A tryptophan, the only one in the target's sequence, lay on a helix near one edge of the site, among small polar side chains, glutamates and hydrophobic patches. The target was a sensor of an ECF-type sigma factor from Planktosalinus, possibly just one domain of it, and the binder was a 63-residue minibinder with two helices joined by a loop.

Target sequence: MKKTTILFILALSVVSIGFGQKKSHDEIKALKTAFITQQLELTSSEAEKFWPVYNSYDSEIHKLRKEYRDHVKTAFEGDMDTVSQQDAAEILQHIKQHREKENRLETQLESDLVKQLGAKRVLKLKKAEYDFKMQLLKKYRGRKK

Starting binder: MSEEEKEILKALKKLLRQLEEIIERVSKKDDANSKELKHELTIAIRFIREMIKEIEEEDKNDQ

In silico complex, binder last:
Amino acid sequence: MKKTTILFILALSVVSIGFGQKKSHDEIKALKTAFITQQLELTSSEAEKFWPVYNSYDSEIHKLRKEYRDHVKTAFEGDMDTVSQQDAAEILQHIKQHREKENRLETQLESDLVKQLGAKRVLKLKKAEYDFKMQLLKKYRGRKK
Amino acid sequence: MSEEEKEILKALKKLLRQLEEIIERVSKKDDANSKELKHELTIAIRFIREMIKEIEEEDKNDQ
Repeated sequence: MKKTTILFILALSVVSIGFGQKKSHDEIKALKTAFITQQLELTSSEAEKFWPVYNSYDSEIHKLRKEYRDHVKTAFEGDMDTVSQQDAAEILQHIKQHREKENRLETQLESDLVKQLGAKRVLKLKKAEYDFKMQLLKKYRGRKK
Repeated sequence: MSEEEKEILKALKKLLRQLEEIIERVSKKDDANSKELKHELTIAIRFIREMIKEIEEEDKNDQ
């Protein structure tokens, strides 16, 4: 894939996000779908098989991360000076369990996609996810003026 | 129009055709996964069309 094509698609993501306030989950997901489809050069047949698998795991990971954020927020809003050793241990165990659950989902997705596309294209997927995330972070940081 | 803007426009049009082919295939199916992907592609196609329109209108205004 040419570097120029990558830069143009990253610019697409920035321009689309620039239409006013916060984009909805659906809009961000649609931009990510277009970006990944282009970056992996998925044919129509490949995309038809790839996206159901990817979207299923993406939905589960999103749900898991939301549950984790809600739990951590509740735990950290409490007074840390009054937290018992038992309560602290339970919170730490929950944090560990979340990490394990997220890792299992990611490993299963990678295994499924390597069977479908091969290791090289799965590595390209990981790069596309990283690039998309970095462009989103740059957009939010650029708004501090 | 700059050479960079020409390359961006070409890439956008290629991506648009690619997404349109995918949505055509997915629209022939009625299962939940196909409906979800159709929804995602509908939104993505709209964004790509808007970007193409913005670039082409900017070029027209520069003339």

All structures and outcomes here were computed, so better and worse refer to predictions about the interface and never to measured affinity. Each mutant was built on, and compared with, the best design up to that point, called the template.

The first mutant carried E7->Q, in the binder's first helix, where the glutamate had no steady contact with the target. My read on this swap was that it probably made no real difference to predicted affinity. Glutamine found no steady partner either, so the charge seemed to matter little. The template stayed.

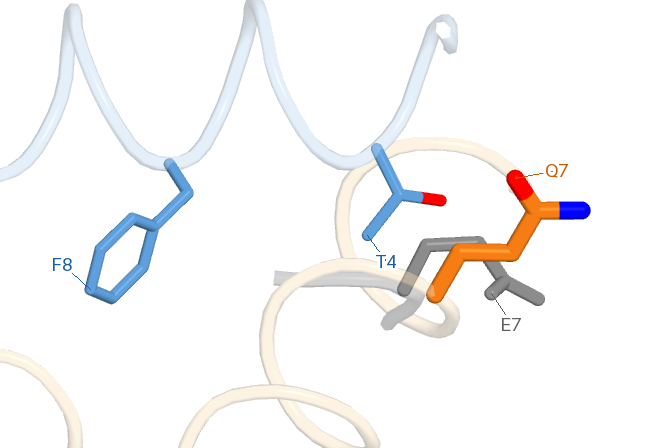
E7->Q near target T4 and F8, with the old side chain in gray, the new one in orange and target residues in blue. These views use one predicted model apiece and draw its polar contacts as dashes; the discussion ignores those that don't recur across predictions.

Next came K29->E with A44->L. The binder's K29, in the loop, had formed a salt bridge with target E48, and its A44, in the second helix, had rested on target A30. With these swaps introduced, binding was predicted to weaken greatly, and no reliable pose emerged. Glutamate could have repelled E48 and leucine could have crowded A30, but their effects could not be separated.

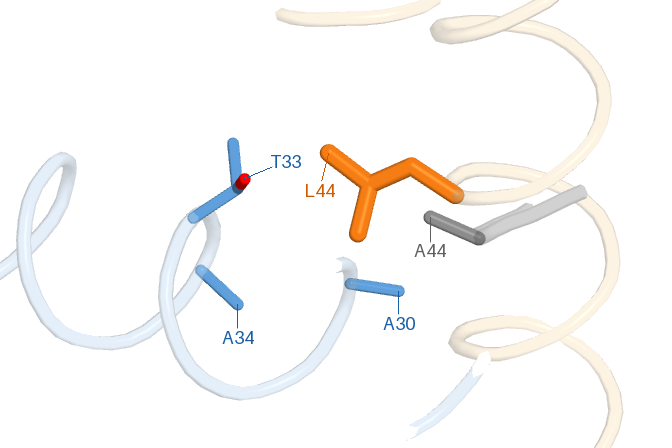
A44->L beside target A30, T33 and A34.

Another mutant paired K29->H with L41->I, replacing the lysine that bridged to target E48 and a second-helix leucine that grazed target T33. I flagged it as probably indistinguishable from the template in predicted binding, and it was not kept. Histidine hydrogen-bonded to E48, isoleucine still grazed T33, and binder L15 gained contact with target A34. A hydrogen bond could apparently stand in for the salt bridge.

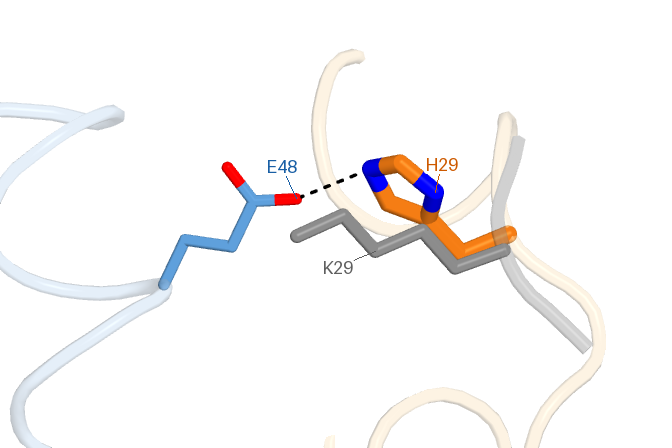
K29->H beside target E48.

E7->W returned to the first-helix glutamate that lacked a steady partner. The takeaway was that predicted binding deteriorated. The mutant could not be placed on the target with confidence. Since glutamine had been tolerated, the ring's bulk or hydrophobicity may have been responsible, though no contact showed how.

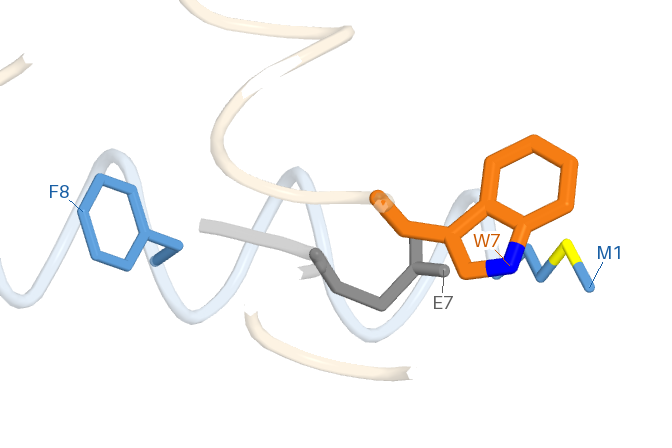
E7->W near target M1 and F8.

V26->Y changed a valine late in the first helix, also without steady target contact. Bearing this swap, the binder was predicted to bind less strongly, and its pose was uncertain. Perhaps there was too little room for tyrosine so near the interface. A residue without contacts was evidently not always free to change.

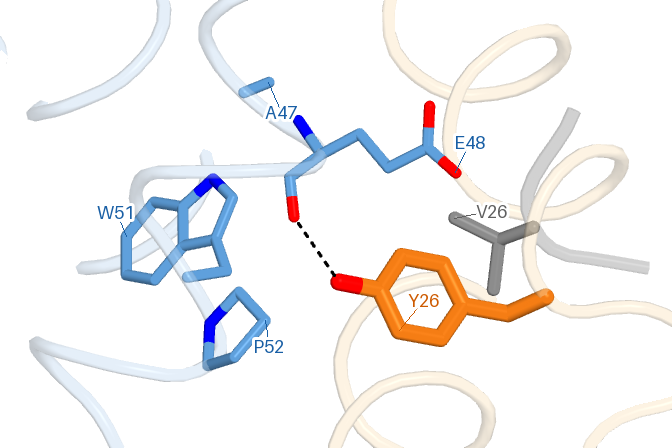
V26->Y near target A47, E48, W51 and P52.

E40->W and L41->Q altered neighbors in the second helix. The glutamate had lain against the target's K29 and formed a salt bridge with it, while the leucine had only brushed target T33. My read was a probable large loss in predicted affinity. No dependable pose remained. Tryptophan may have been too big for this polar spot, or glutamine may have loosened the packing between the binder's helices.

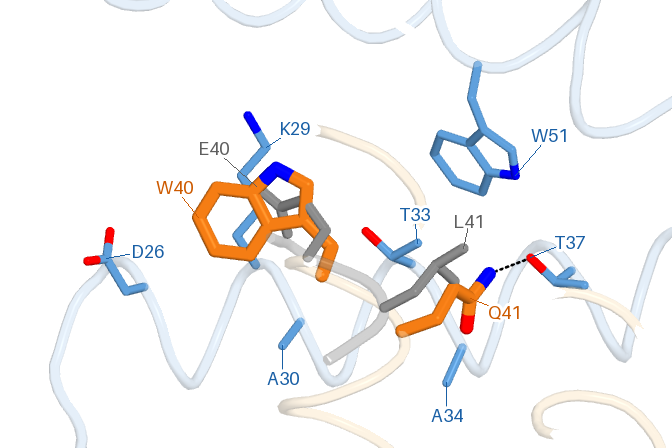
E40->W and L41->Q near target K29, A30, T33 and W51.

L37->G and M51->S came together. In the second helix, binder L37 had leaned on the target's tryptophan, W51, and binder M51 on target L12. Once these swaps were introduced, binding was expected to weaken sharply, and the complex had no convincing arrangement. Both removed hydrophobic surface, and glycine also tends to destabilize helices, so either could have done the damage.

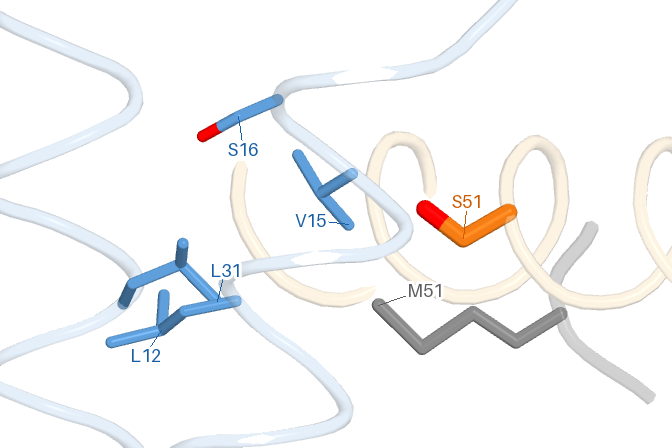
M51->S near target L12, V15, S16 and L31.

The following mutant combined I22->R with E50->Q. The first-helix isoleucine had sat against target S44 and A47, while the second-helix glutamate had scarcely reached target F19. I flagged this one as probably far looser than the template in the model, which gave no trustworthy pose. A long, charged arginine against such small residues was the likelier culprit, although it was not tested alone.

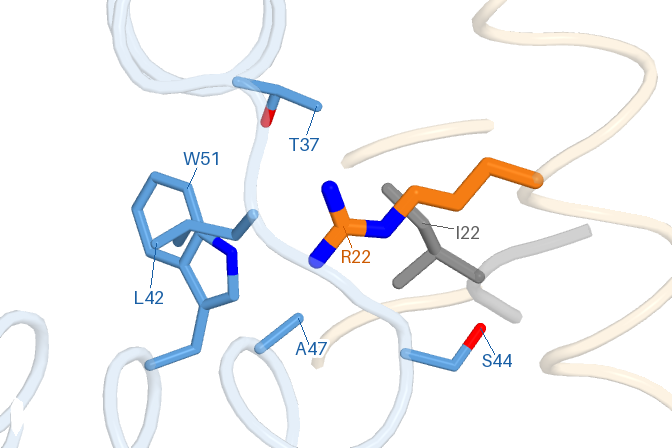
I22->R near target T37, S44, A47 and W51.

K38->V and E40->Q both fell in the second helix. The lysine had no steady target contact, and the glutamate held the salt bridge to target K29. Here the takeaway was that predicted binding improved, and the mutant became the template. V38 still had no steady partner, but Q40 stayed against target K29 and hydrogen-bonded to target T33. Elsewhere, binder V26 met target E48, and binder F47 met target V15. A neutral amide may have suited this partly enclosed spot better than a charge, though valine could have contributed indirectly.

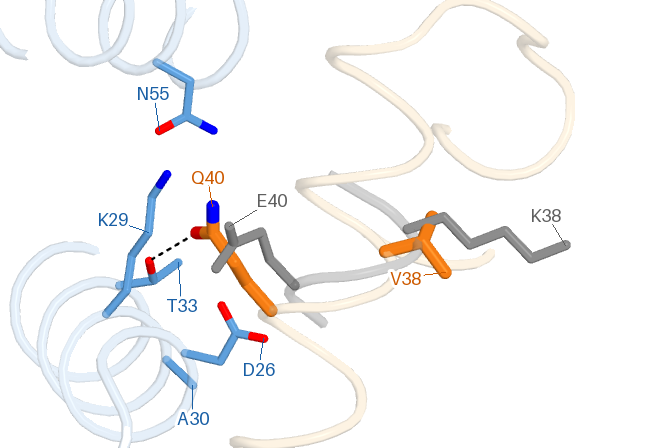
E40->Q and K38->V near target D26, K29, T33 and N55.

On that new template, F47->L replaced a second-helix phenylalanine that touched target V15, F19, E27 and L31. Bearing leucine, the binder was predicted to bind more strongly, and this swap was carried forward too. L47 kept E27 and L31 while giving up V15 and F19. The smaller side chain may have let the helix sit more comfortably, and a broader reach had evidently not meant a better fit.

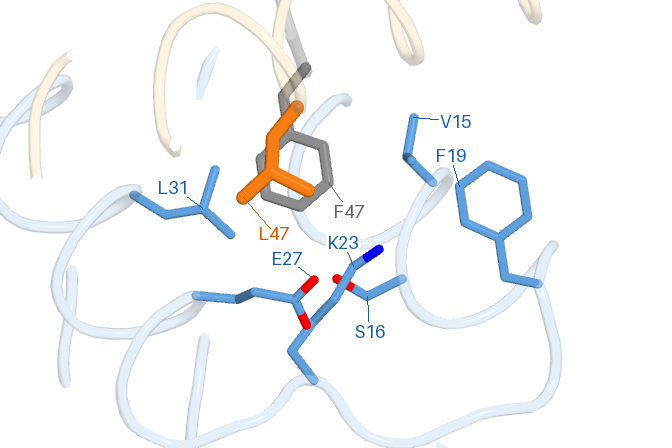
F47->L among target V15, F19, E27 and L31.

A44->M was then tried with E50->H. The alanine had rested on target A30, and the glutamate now had no steady contact. I read this as a probable steep loss in predicted affinity. The pose became unreliable, as it had in the mutant with leucine at 44. That suggested little room opposite A30, although each enlargement had come with another swap.

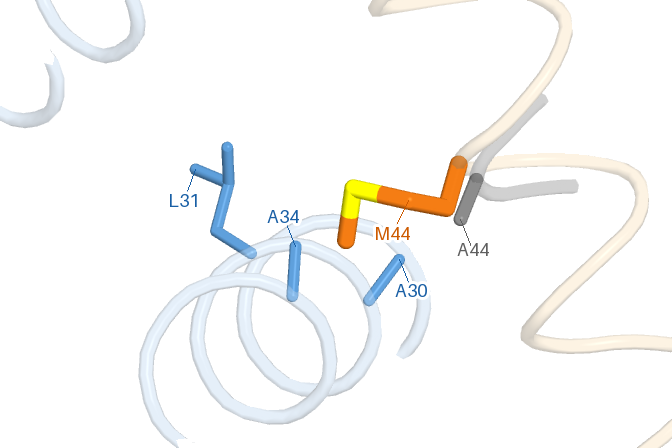
A44->M beside target A30, L31 and A34.

I22->V with A44->G trimmed the side chains lying on target S44 and A47 and on target A30, respectively. With the pair introduced, binding was expected to weaken greatly. Valine retained S44 and A47, but glycine hardly reached A30. Losing alanine's methyl group and its helix-favoring character was a plausible cause, though valine could not be cleared.

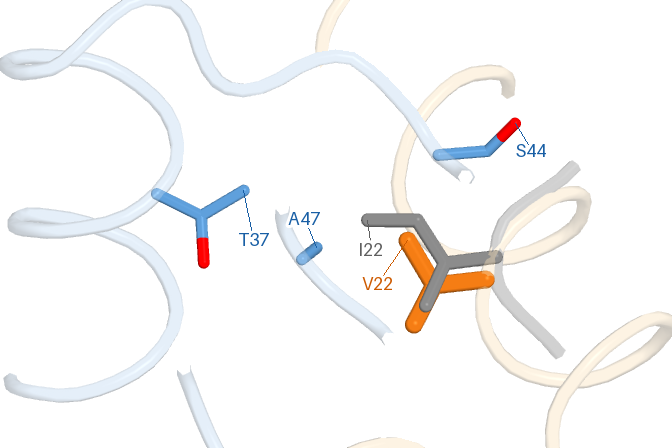
I22->V near target T37, S44 and A47.

In the mutant with E7->D and M51->F, the old glutamate had grazed target L7, and the methionine had lain on target L12 and V15. I flagged its predicted binding as probably level with the template's, so neither swap was adopted. Aspartate still grazed L7, while phenylalanine settled on target A11, V14 and V15. This hydrophobic stretch seemed to accept either large nonpolar side chain.

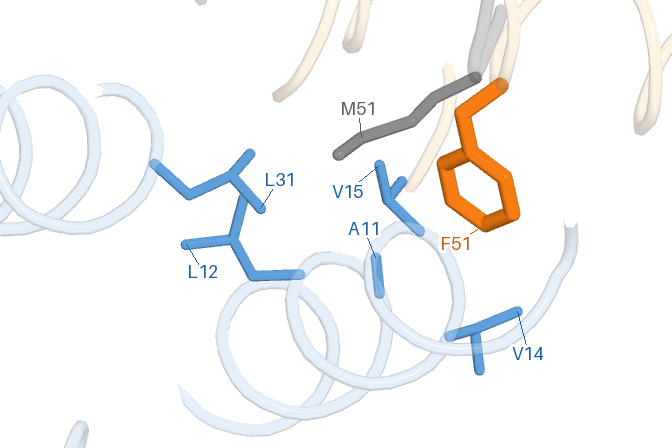
M51->F near target A11, L12, V14 and V15.

I22->K changed only the isoleucine resting on target S44 and A47. The takeaway was that predicted binding deteriorated badly. No credible pose was found. Together with the arginine mutant, this suggested that a long, positive side chain did not fit here, even with the target's acidic E48 nearby.

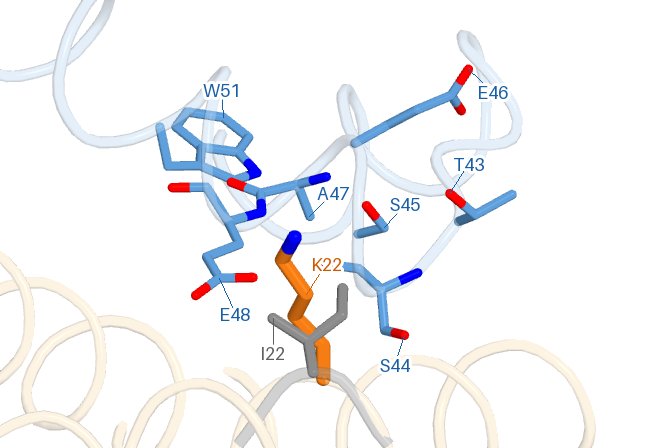
I22->K, laid onto the earlier design's pose, near target S44, A47, E48 and W51.

E54->M replaced a glutamate late in the second helix that only skimmed target F19. Bearing methionine, the binder was predicted to bind with about unchanged strength, and the template stood. M54 lay against target G18 and F19, but extra contact at this margin apparently added little.

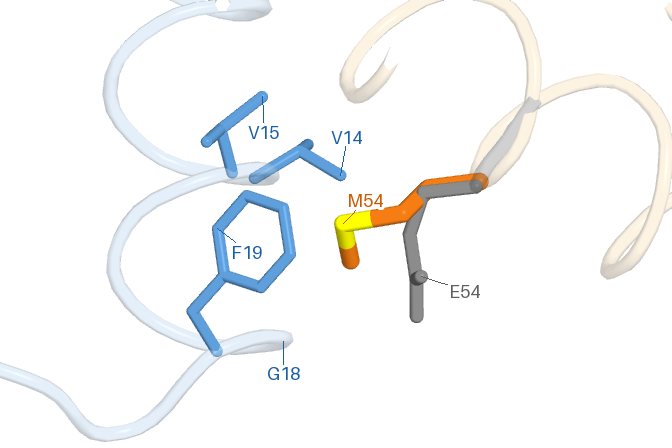
E54->M near target V15, G18 and F19.

K29->R was combined with L47->Y. The loop lysine had lain along target E48 in a salt bridge, and the leucine had touched target E27 and L31. My read was a probable loss in predicted affinity. Arginine preserved the lysine's interactions, while tyrosine kept the leucine's partners, added target I17 and hydrogen-bonded to E27. The contacts did not explain the loss. Leucine's earlier advantage over phenylalanine hinted that a ring fitted less well at 47, but arginine might have shared the blame.

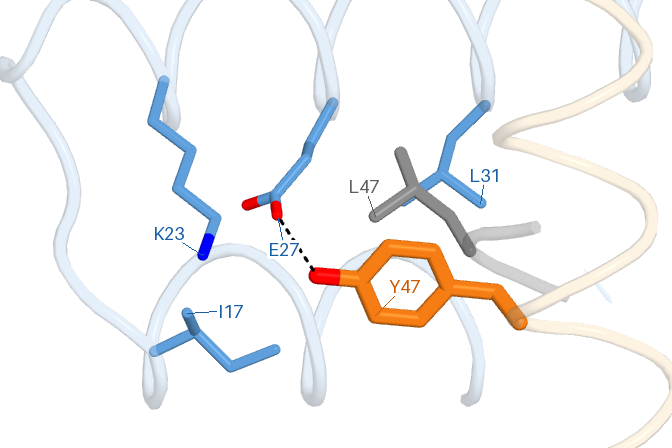
L47->Y near target I17, K23, E27 and L31.

L37->I exchanged the binder leucine on target W51 for its isomer. With this swap introduced, binding was predicted to weaken. Isoleucine still touched W51 and also reached target P52, so no lost partner accounted for the result. Its branch close to the backbone may have suited the helix, or the face of the ring, less well.

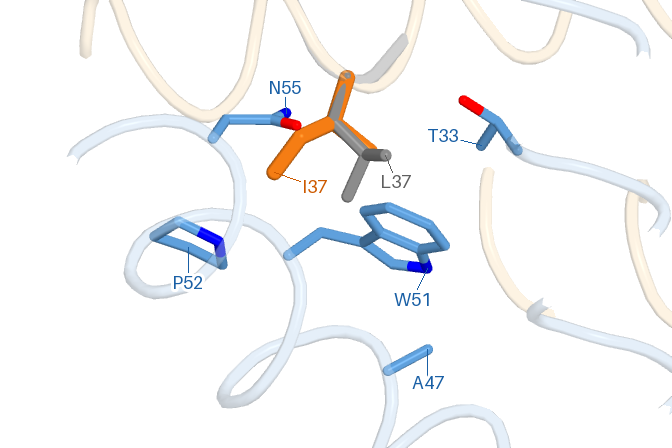
L37->I near target T33, W51, P52 and N55.

A11->T and L15->Q lay a turn apart in the first helix. The alanine had no steady contact, whereas the leucine had nestled against target F8 and Q38. I flagged the mutant as probably much looser than the template in the prediction. Threonine grazed Q38, and glutamine hydrogen-bonded to the backbone of target A34. Meanwhile binder Q18 and L19 lost their hold on target T37, and Q18 lost its hydrogen bond to the backbone of target L42. A polar residue at 15 may have unseated this part of the helix, though threonine's share was unknown.

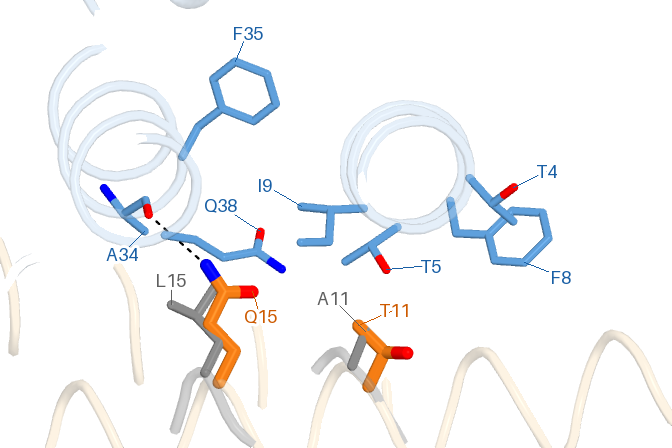
L15->Q and A11->T near target F8, A34 and Q38.

Q18->T and I22->T also changed the first helix. The glutamine had lain on target T37 and hydrogen-bonded to the backbones of target T37 and L42, while the isoleucine had rested on target S44 and A47. The takeaway was that predicted binding improved, making this mutant the template. T18 only brushed target T37, L42, T43 and S44, and T22 kept the isoleucine's partners.

The pose also shifted. Binder L15 gained target T37, binder R25 hydrogen-bonded to target S44, and binder L37 reached target P52, while binder I8, L15 and M51 left target L7, F8 and V15, respectively. Shorter side chains may have allowed the helix to reseat, but neither swap could be credited alone.

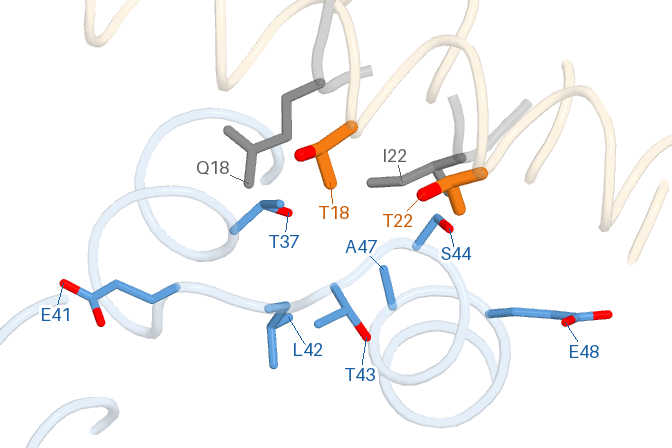
Q18->T and I22->T near target T37, L42, S44 and A47.

That design was the best overall. It carried Q18->T, I22->T, K38->V, E40->Q and F47->L, had a confidently modelled interface, and was predicted to bind far better than the starting binder.

Final binder: MSEEEKEILKALKKLLRTLEETIERVSKKDDANSKELVHQLTIAIRLIREMIKEIEEEDKNDQ

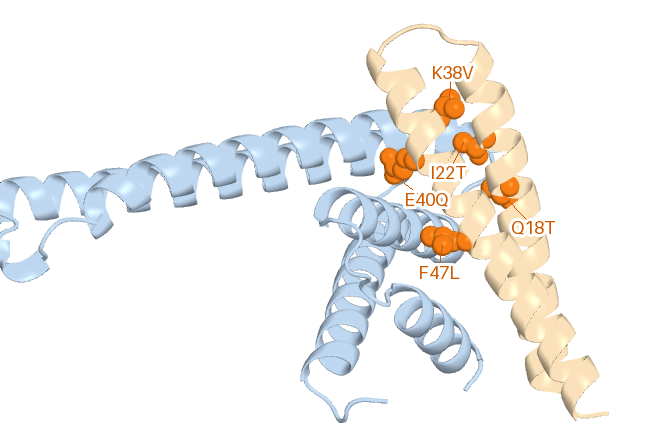
The whole final complex, with the target in pale blue, the binder in pale orange and side chains that differ from the start as orange spheres.

For this target, the predictions favored close fit over extra contacts. In the binder's first helix, that meant leucines at 15 and 19 against the target surface around T37, and compact threonines, tested only together, at 18 and 22 near target S44. Binder R25 and K29 supplied positive charge opposite target E48, with histidine apparently acceptable at 29.

In the second helix, the predictions favored leucine at 37 on target W51, glutamine at 40 (introduced with valine at 38) hydrogen-bonding to target T33 and N55, alanine at 44 against target A30, and leucine at 47 on target E27 and L31. Binder I43, I48 and a large nonpolar residue at 51 completed the packing, and binder R46 paired with target E27, although 43, 46 and 48 were never varied.

Single swaps argued against tryptophan at binder position 7, lysine at 22, tyrosine at 26, isoleucine at 37 and phenylalanine at 47. Paired swaps, less decisively, counted against glutamine at 15, arginine at 22, glutamate at 29, tryptophan at 40, tyrosine at 47, stripping down 37 and 51, and either enlarging or removing the alanine side chain at 44.